Student: The target is thymidylate kinase from a Parcubacteria group bacterium, and the binder is a nanobody. Residue numbers simply count along each chain.

Target sequence: MFIVFEGGEKVGKTTQLARAKHYLEAQTYTVVFTHEPGGGDQDIRKKLLNKKSILTTEEELDLFCRDRALHIENIIKPALKKSALVLCDRFEPSSIAYQGYGRGMNIEHIREKSKQARQDIWPDLILLLDADPNIVLSREEATSRFDAEKIEFHQKVRQGFLAQAAEDPTRWRVIDATKSMEEVWQEIKKHIDMVMLENKDAFFKT

Starting nanobody, our first baseline: QVQLQESGGGLVQAGGSLRLSCAASGNISNLYLVGWYRQAPGKEREFVAAILRSRDPIYADSVKGRFTISRDNAKNTVYLQMNSLKPEDTAVYYCASLPDGYWGQGTQVTVSS

Predicted complex (target, then binder):
């Protein structure tokens, strides 16, 4: 089982991921908890997030895909082969949203490069924590190259996530992240419970 | 759980118009994002349009300029206005709640040449 959390900056993903990990471990699942960038190479993560890094959009994508390839080979694929549950903070959808919609890079180019990195591995469930950037970004100081971008960039990133979710409603669930942390958790828990039930017993999927 | 019911399908000549409705009932607290999808015989289901509770729309490229999605939050109803219909728009049209992953039963649209 491979579950990915997606969303723009400051939508509460870190807190919700920690709750999901504890919830699944309490149900006796072996959970592999990971993230991108940095699941493959922490030095790549540092370079990608450092506000002082100067990167072209193509260099940015290359670093993400290089990190993703290592992440797939060393963490995600081995965990899935052992029937562990992988919880991941960001994956290929973030590259489409940020480099594609945010930076203006060709979407199919991103998909082709990322497919080489991820191989045939794709999430069973993608949870999108959606919020208007105007609501969430005014609350905290910028700490990375991405959350320091102007509001127009973050609106484009949001559009990129929503477009991907709309195009694949089987794997994506969209959650209103402006609700309370507890309300958001209850929706996440419901979707996790549903996908885990479908995995255990096919005739209860409906 | 939410229940979704599509209506407004039918037979129409090419160049004509139809308006589809998606009426939501039951547990409607989570109609954050509602989408329209279509499936022609022998084809994969494809995205048509979606709309946020804020009424911000998302369109597939194939329907931009011809179709308009809207919603009436007081009536818990989402509409798809389909103009300049073509024979290739012939399909069963479904609405779905993306937060919940629930689907309606579908409504047939047939566009004759």
């Amino acid at each position: 089982m491979f579950i990915v959390f997606e969303g723009g900056e400051k939508v509460g993903k870190t807190t919700q991921l920690a709750r999901a990990k504890h919830y699944l471990e309490a149900q006796t699942y072996t959970v592999v908890f990971t993230h991108e960038p940095g699941g493959g190479d922490q030095d790549i993560r540092k370079k990608l997030l450092n506000k002082k890094s100067i990167l072209t959009t193509e260099e940015e994508l290359d670093l993400f895909c290089r990190d993703r390839a290592l992440h797939i080979e060393n963490i995600i694929k081995p965990a899935l082969k052992k029937s562990a549950l992988v919880l991941c903070d960001r994956f290929e959808p973030s590259s489409i949203a940020y480099q594609g919609y945010g930076r203006g890079m060709n979407i199919e180019h991103i998909r082709e490069k990322s497919k080489q990195a991820r191989q045939d591995i794709w999430p069973d469930l993608i949870l999108l924590l959606d919020a208007d950037p105007n609501i969430v970004l005014s609350r905290e100081e910028a700490t990375s190259r991405f959350d320091a971008e102007k509001i127009e960039f973050h609106q484009k990133v949001r559009q990129g996530f929503l477009a991907q979710a709309a195009e694949d409603p089987t794997r994506w669930r969209v959650i209103d992240a402006t609700k309370s942390m507890e309300e958001v958790w209850q929706e996440i828990k419901k979707h996790i419970d549903m996908v885990m039930l479908e995995n255990k017993d096919a005739f209860f999927k409906t | 759980q939410v229940q979704l019911q599509e209506s407004g399908g039918g037979l129409v000549q090419a160049g004509g118009s139809l308006r589809l409705s998606c009426a939501a009932s039951g547990n409607i607290s989570n109609l954050y994002l509602v989408g329209w999808y279509r499936q022609a015989p022998g084809k994969e289901r494809e995205f048509v349009a979606a709309i946020l509770r804020s009424r911000d729309p998302i369109y597939a490229d194939s329907v931009k300029g011809r179709f308009t999605i809207s919603r009436d939050n007081a009536k818990n109803t989402v509409y798809l206005q389909m103009n300049s219909l073509k024979p290739e728009d012939t399909a069963v049209y479904y609405c779905a709640s993306l937060p919940d992953g629930y689907w309606g039963q579908g409504t047939q649209v047939t566009v004759s040449s």

The structures are modelled, and the effects were worked out by computation on the interface, not by experiment. The first round makes two replacements in CDR1: Y32H and L33Y. How do they fare?

Tutor: Together they are predicted to impair binding severely, so the baseline stays. In it, the binder's Y32 hydrogen-bonds to the target's D130 and R158 and lies against D130, V174 and D176, while L33 rests on V174. The model can't place H32 or Y33 reliably, so their new contacts are unknown. One likely factor is that tyrosine at 33 brings a polar hydroxyl to a spot where leucine offered only greasy surface.

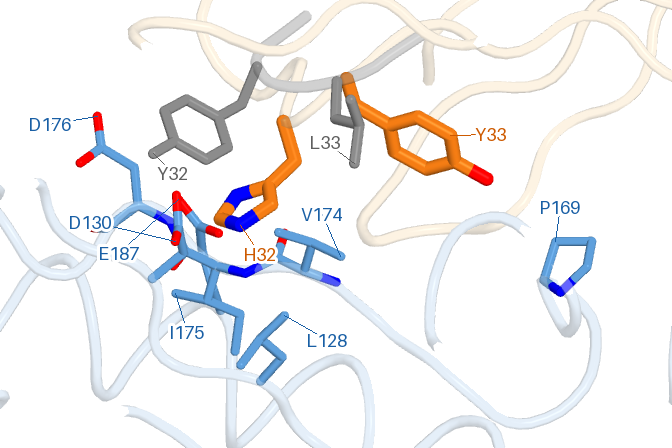
Y32H and L33Y, laid onto the earlier design's pose, with the old side chains gray, the new ones orange and the target's residues blue, including D130, V174 and D176. The close-ups each come from a single predicted structure, whose polar contacts are dashed; only those that persist from model to model count as bonds in the text.

Student: Next, L33W in CDR1 comes with R53N in CDR2. Does the baseline change?

Tutor: No, binding is predicted to be much weaker with this pair. W33 actually touches more of the target than L33 did: L162, A165, A166 and V174. Meanwhile R53 gives up a salt bridge with the target's D176, though it also sat near K179, which has the same charge. N53 finds no lasting partner, and the binder's F47 loses its contact with E167. Losing the charge pair may contribute, but the two replacements can't be separated here. The round does show that a larger contact area doesn't guarantee a better prediction.

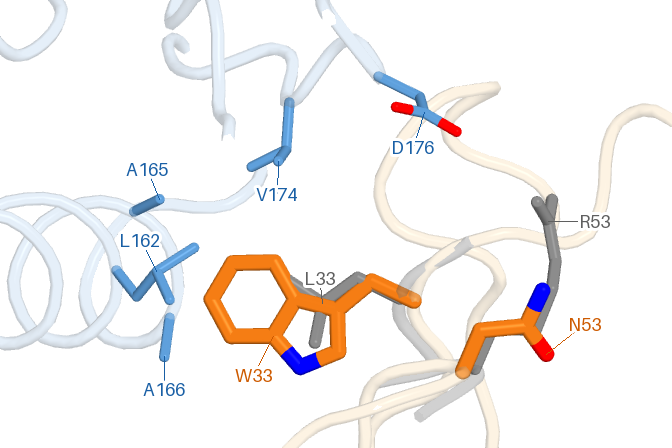
L33W and R53N beside the target's L162, A165, A166, V174 and D176.

Student: Now N30V and Y32T, both in CDR1. What happens?

Tutor: A large predicted loss of binding, and neither replacement is kept. N30 had a hydrogen bond to the target's E187; V30 has no steady contact. T32 leaves the D130, R158, V174 and D176 neighbourhood and rests on L162 instead, in a binding pose that differs from the baseline's. Valine's side chain can't hydrogen-bond and threonine has no aromatic ring, so both probably give up something useful.

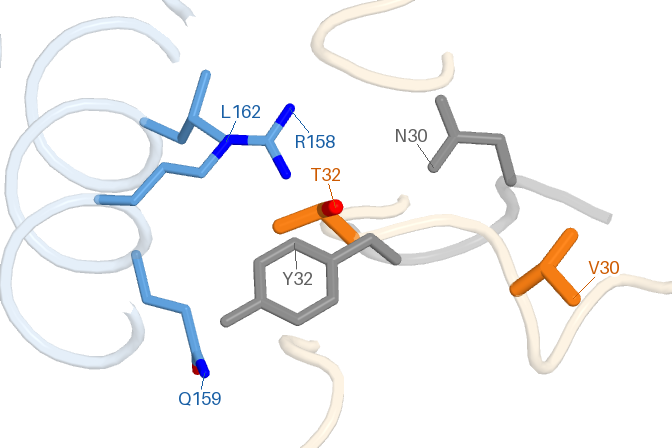
N30V and Y32T near the target's R158, Q159 and L162, with the old binder laid onto the new pose.

Student: Y32N is paired with D100H in CDR3. How does that compare with the baseline?

Tutor: It is predicted to bind far less well, and the baseline holds. Y32 has the contacts we've already met, and D100 forms a salt bridge with the target's K190. Neither new side chain is placed with confidence. A plausible reason is that asparagine is too small, and lacks the ring, to cover what tyrosine covered.

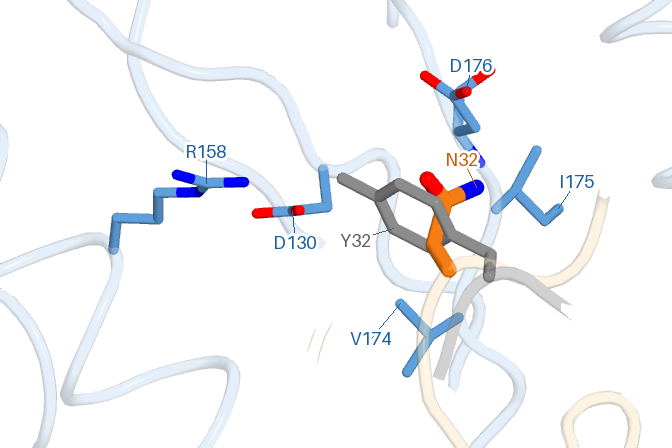
Y32N, laid onto the earlier design's pose, with the target's D130, R158, V174, I175 and D176.

Student: What if position 32 becomes acidic and 33 becomes aromatic, as Y32E and L33F?

Tutor: Binding is predicted to be severely impaired, so both are dropped. The model offers no trustworthy position for E32 or F33. The old contacts still give a clue: Y32 sits beside D130 and D176, two acidic residues of the target. A negative glutamate would probably be repelled there.

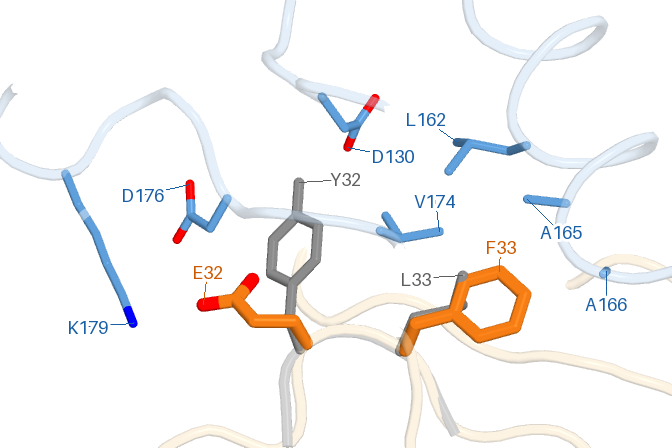
Y32E and L33F, laid onto the earlier design's pose, around the target's D130, V174, D176 and K179.

Student: The following round stays hydrophobic, with L33M in CDR1 and L98V in CDR3. Is that gentler?

Tutor: Somewhat. The pair is still predicted to impair binding, but by less than the earlier pairs, and the baseline remains. M33 moves from V174 to A165 and A166. L98 had rested firmly on A166, whereas V98 only grazes A165, P169, W172, R173 and V174. The binder's N30 also loses its hydrogen bond to E187. Valine is smaller than leucine, which may explain the looser contact at 98.

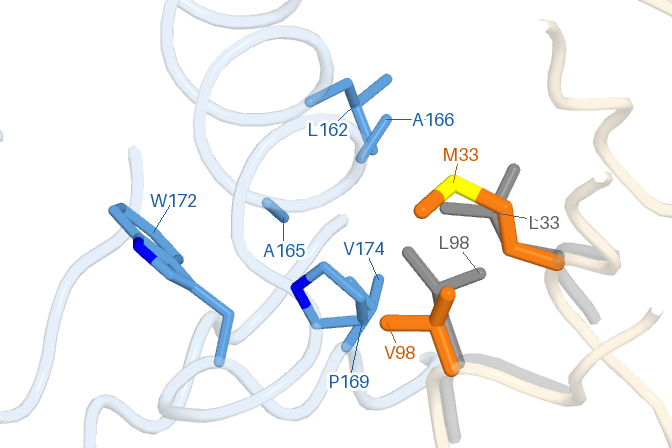
L33M and L98V among the target's A165, A166, P169, W172 and V174.

Student: Then L52I in CDR2 is tried with G101N in CDR3. What is the verdict?

Tutor: Much weaker predicted binding, with nothing carried forward. L52 lay against L162; I52 lies against A166 and V174 in a shifted pose. G101 had brushed R173, and N101 holds no steady contact. Y32 gains contact with R173 and a hydrogen bond to V174's backbone, and R53 now touches V174. In exchange, Y32 loses D130 and N30 loses E187. The new contacts evidently don't compensate in the prediction, though the model doesn't show which replacement causes the shift.

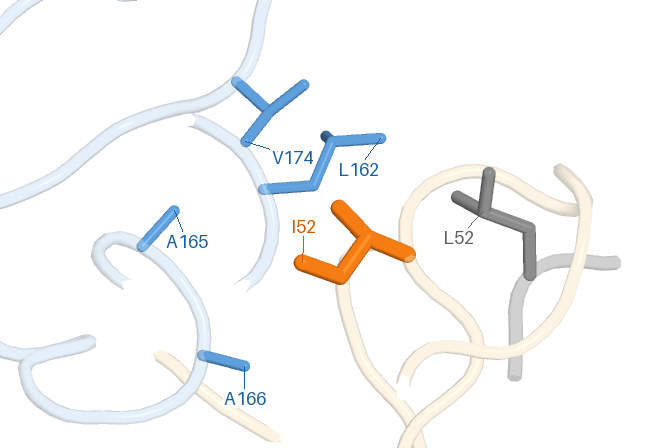
L52I near the target's L162, A165, A166 and V174, with the old binder laid onto the new pose.

Student: N30Y in CDR1 goes with L98I in CDR3. Does either loop benefit?

Tutor: Apparently not: the pair is predicted to impair binding badly. Y30 trades the hydrogen bond to E187 for a glancing touch on K190. I98 stays on A166, much as L98 did, and the binder's I58 gains contact with A163. The lost hydrogen bond at 30 is one possible cause, but the contacts don't fully account for so large a drop.

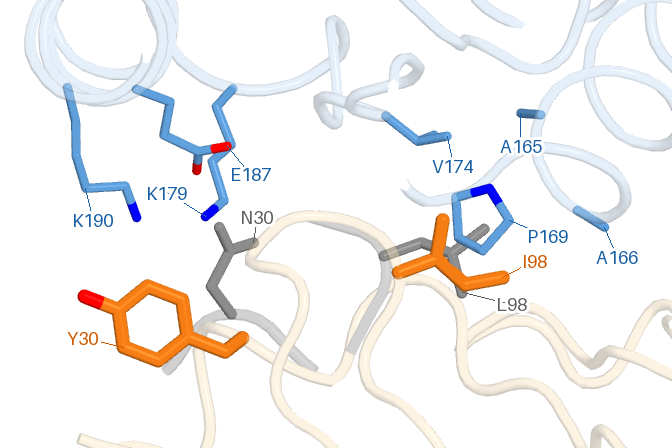
N30Y and L98I with the target's A166, P169, E187 and K190.

Student: S29E and D100E both put glutamate on the binder, in CDR1 and CDR3. Would the added charge matter?

Tutor: The prediction is again a large loss, so the baseline keeps S29 and D100. S29 only brushed K179, and D100 had its salt bridge with K190. On charge alone, glutamate could suit either lysine, yet the model places neither E29 nor E100 confidently. Glutamate is longer than aspartate, so the fit at 100 may suffer, but the contacts don't settle it.

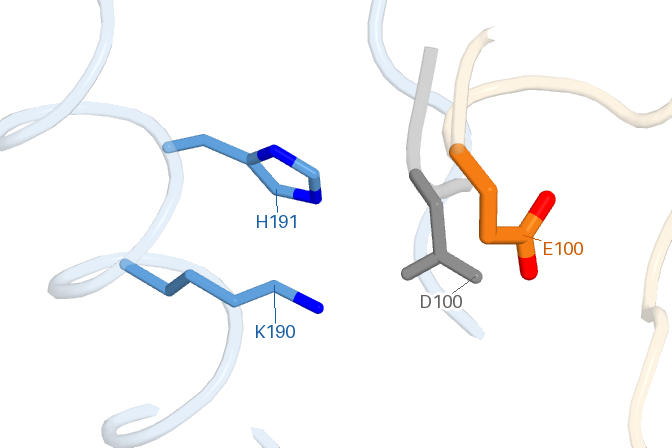
D100E beside the target's K190 and H191.

Student: Next come L52E in CDR2 and D100S in CDR3. What do they do?

Tutor: They are predicted to weaken binding greatly, and both are set aside. L52's partner is the target's hydrophobic L162, and D100's is the positive K190. The new side chains have no dependable placement. Still, a charged glutamate is a poor match for leucine, which is a likely part of the problem.

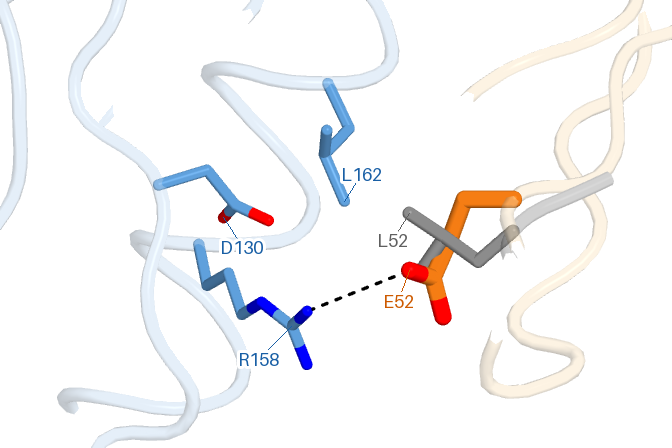
L52E facing the target's D130, R158 and L162.

Student: I58V in CDR2 and L98F in CDR3 keep both positions hydrophobic. Is that enough?

Tutor: Not by this prediction, which has binding heavily impaired. In the unchanged baseline, I58 covers L162 and L98 covers A166. No reliable pose emerges for V58 or F98. Valine is smaller and phenylalanine bulkier than what they replace, so size may matter here as well as greasiness.

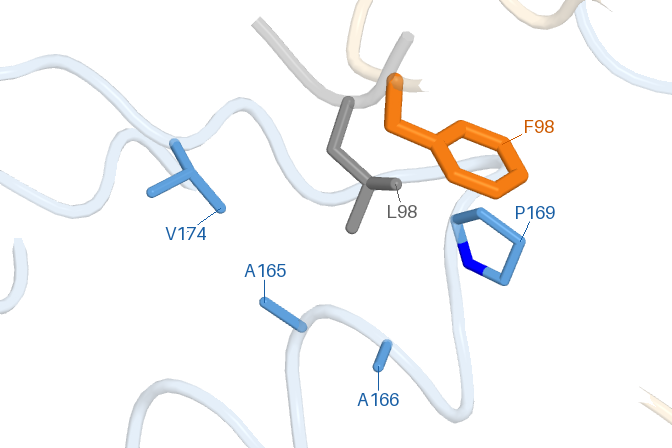
L98F with the target's A165, A166, P169 and V174.

Student: N30Y returns, this time with L33F. Does the new partner help?

Tutor: No; binding is predicted to suffer badly once more, and the baseline stands. The pair puts at risk N30's hydrogen bond to E187 and L33's contact with V174, and neither aromatic side chain is placed with confidence. Each of these replacements has now done poorly with two different partners. That makes a poor fit for the larger rings more likely, without proving it for either one.

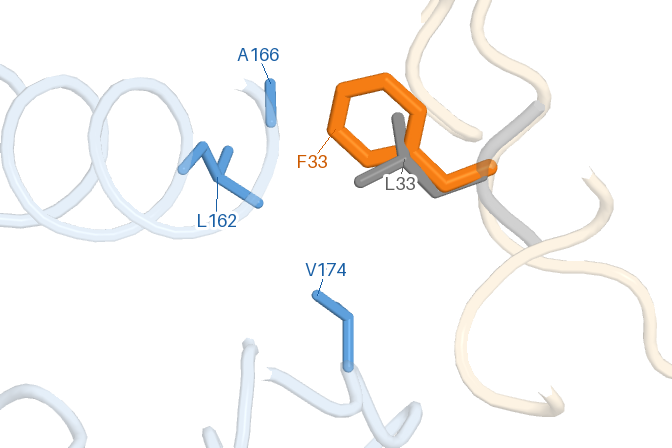
L33F, laid onto the earlier design's pose, with the target's L162, A166 and V174.

Student: Two neighbours in CDR3 change next: P99W and D100N. How do they do?

Tutor: Predicted binding falls sharply, even though W99 looks busy. It keeps the backbone hydrogen bond to H191 that P99 had, adds a side-chain hydrogen bond to V174's backbone, and lies against V174, I175 and E187. N100, however, only skims K190, and the binder's N30 loses E187. Asparagine is uncharged, so it can't replace D100's salt bridge, which may be part of the cost. Neither replacement is kept.

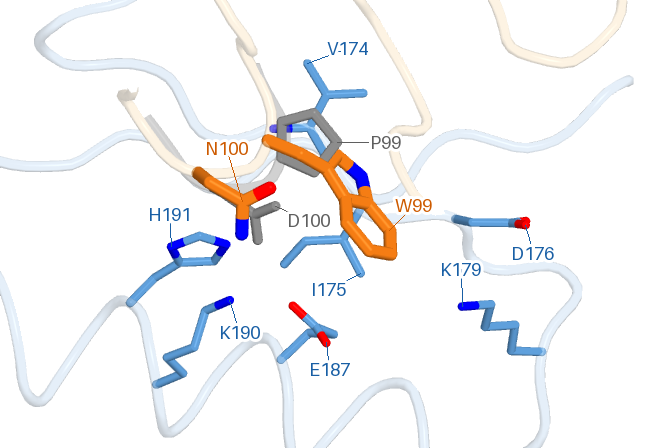
P99W and D100N near the target's V174, I175, E187, K190 and H191.

Student: R55G and I58L both fall in CDR2. What is predicted?

Tutor: This pair is predicted to improve binding clearly, so both replacements enter the baseline. R55 had no steady contact with the target, and neither does G55. L58 rests on L162 just as I58 did. Leucine and isoleucine are equally greasy and differ only in shape, so a slightly better fit is conceivable, but the contacts don't explain the gain or show which replacement brings it.

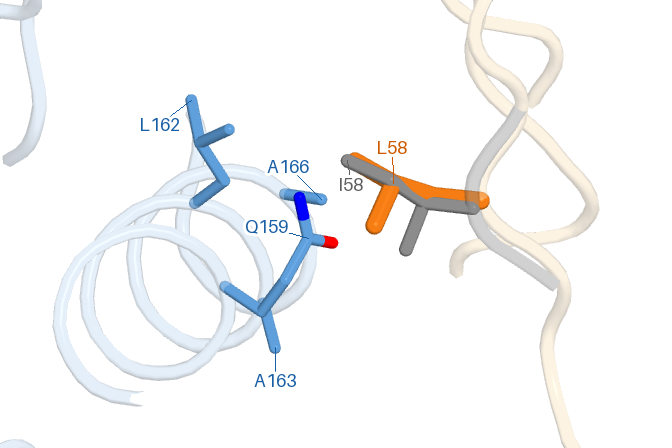
I58L with the target's Q159, L162, A163 and A166.

Student: From that new baseline, L58Y in CDR2 is combined with G101W in CDR3. Does more bulk help?

Tutor: It is predicted to impair binding strongly, so L58 and G101 stay. L58 had been resting on L162, and G101 had only brushed R173. Neither large ring receives a confident position. Both replacements add a lot of bulk, which may be hard to accommodate, but the model can't show where any clash would fall.

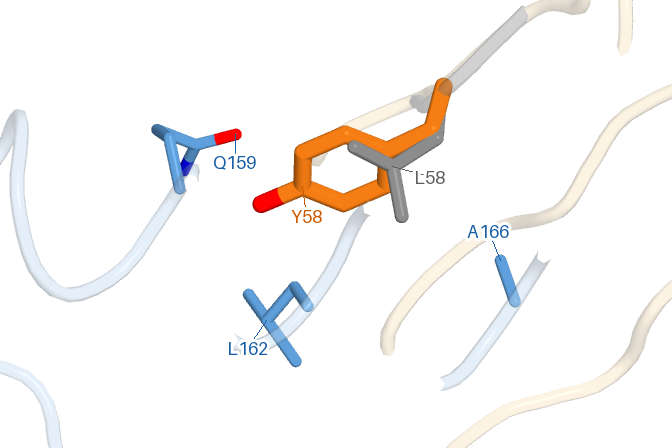
L58Y, laid onto the earlier design's pose, near the target's Q159, L162 and A166.

Student: Back in CDR1, N30D joins L33A. What changes?

Tutor: Binding is predicted to be worse, though not as drastically as in most of the losing rounds, and the baseline is unchanged. D30 no longer holds E187 and finds no steady partner. A33 leaves V174 and merely grazes L197, in a different pose. Alanine is probably too small to replace leucine's greasy contact, while D30 would bring a negative charge towards an acidic residue. The pair leaves their shares unresolved.

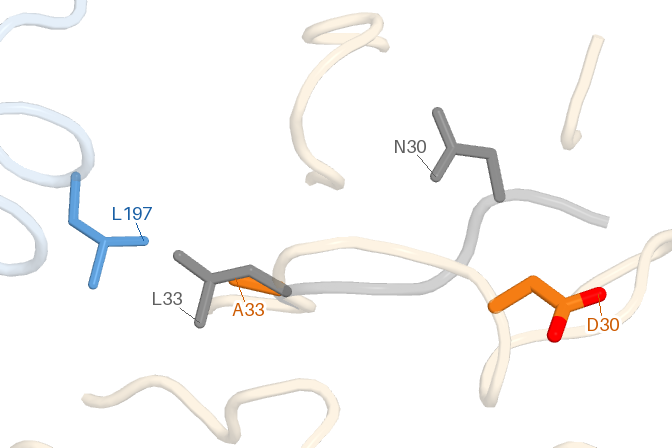
N30D and L33A near the target's L197, with the old binder laid onto the new pose.

Student: Y32F keeps the ring but drops the hydroxyl, and L52A trims CDR2. Is the ring sufficient?

Tutor: Not in this combination, which is predicted to impair binding severely. Y32 had hydrogen bonds to D130 and R158 that phenylalanine's side chain can't make. L52 now only lightly touches D130, R158 and L162, and alanine would offer even less. Neither new side chain is placed reliably. The missing hydroxyl is a reasonable suspect, but L52A could share the blame. The baseline keeps Y32 and L52.

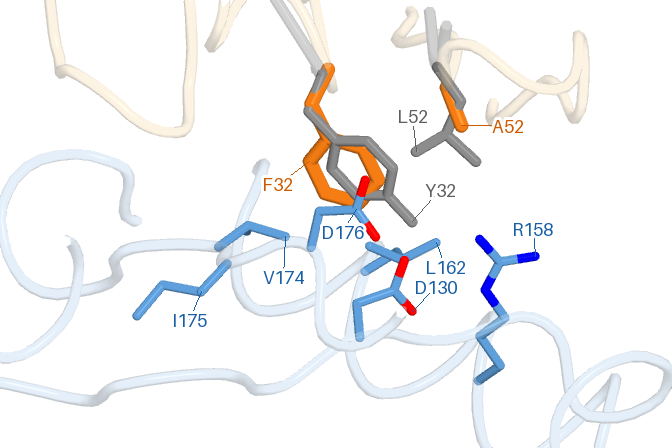
Y32F and L52A with the target's D130, R158, L162, V174 and D176.

Student: And R53T in CDR2 with P99S in CDR3?

Tutor: Binding is predicted to improve clearly, and both replacements join the baseline. T53 has no steady contact, so R53's salt bridge with D176 is gone, along with its unfavourable closeness to K179. S99 keeps the backbone hydrogen bond to H191 and adds one from its side chain to V174's backbone. The neighbouring L98 gains a backbone-to-backbone hydrogen bond with V174. Those new bonds probably help, but W99 also reached V174's backbone in a losing pair, so that bond alone isn't enough.

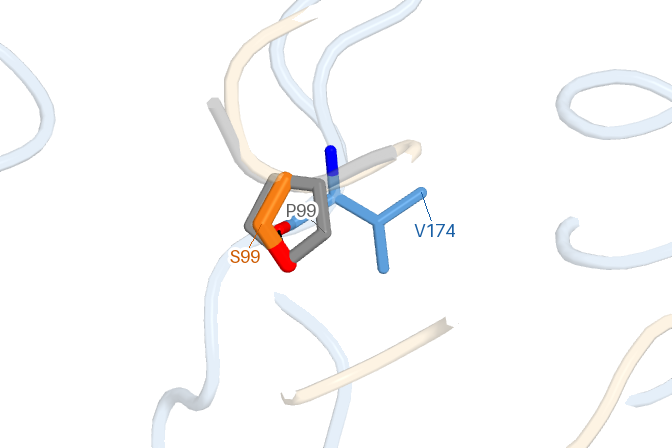
P99S beside the target's V174.

Student: So which design ends up best, and what does it carry?

Tutor: The last baseline, with R53T, R55G, I58L and P99S, is the best overall. It is predicted to bind far better than the starting nanobody.

Final nanobody: QVQLQESGGGLVQAGGSLRLSCAASGNISNLYLVGWYRQAPGKEREFVAAILTSGDPLYADSVKGRFTISRDNAKNTVYLQMNSLKPEDTAVYYCASLSDGYWGQGTQVTVSS

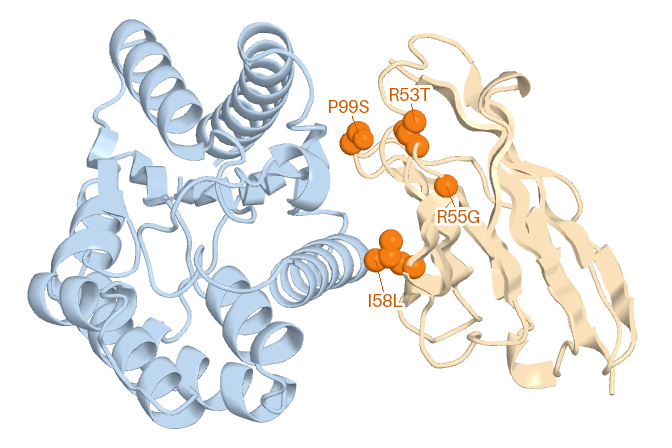
The whole final complex, with the target in pale blue, the binder in pale orange, and the side chains that differ from the start as orange spheres.

Student: What does this target want from a binder, then?

Tutor: The predictions favor a greasy core with a few well-placed polar contacts. In the final model, Y32 lies against D130, V174, I175 and D176 and hydrogen-bonds to D130. Histidine, threonine, asparagine, glutamate and phenylalanine all did worse there, so an aromatic ring with a hydroxyl looks like the safest choice.

Leucine is favored at 33, on V174, and at 98, on A166. Larger, smaller and differently shaped hydrophobic side chains all lost, though always alongside a second replacement. Leucine at 58, against L162, belongs to a winning pair, while valine and tyrosine appeared in losing ones. Keeping leucine at 52 is also sensible, since isoleucine, glutamate and alanine all fared badly in pairs.

The framework helps too: Y37 and F47 rest on A166, Y37 and W103 on P169, and Y37's side chain hydrogen-bonds to A166's backbone. At 99, a small polar serine suits the backbones of V174 and H191 better than the bulky tryptophan did, judging from pairs.

Some positions are less certain. Every replacement of N30 or D100 sat in a losing pair, so keeping them is prudent, yet their bonds to E187 and K190 aren't among the final model's main contacts. R53's salt bridge looks dispensable, because a winning pair gave it up.

What to avoid is negative charge near D130 and D176, bulky rings in place of L33 or L58, and the assumption that more contacts mean better binding. W33 and W99 both gained contacts in rounds that lost.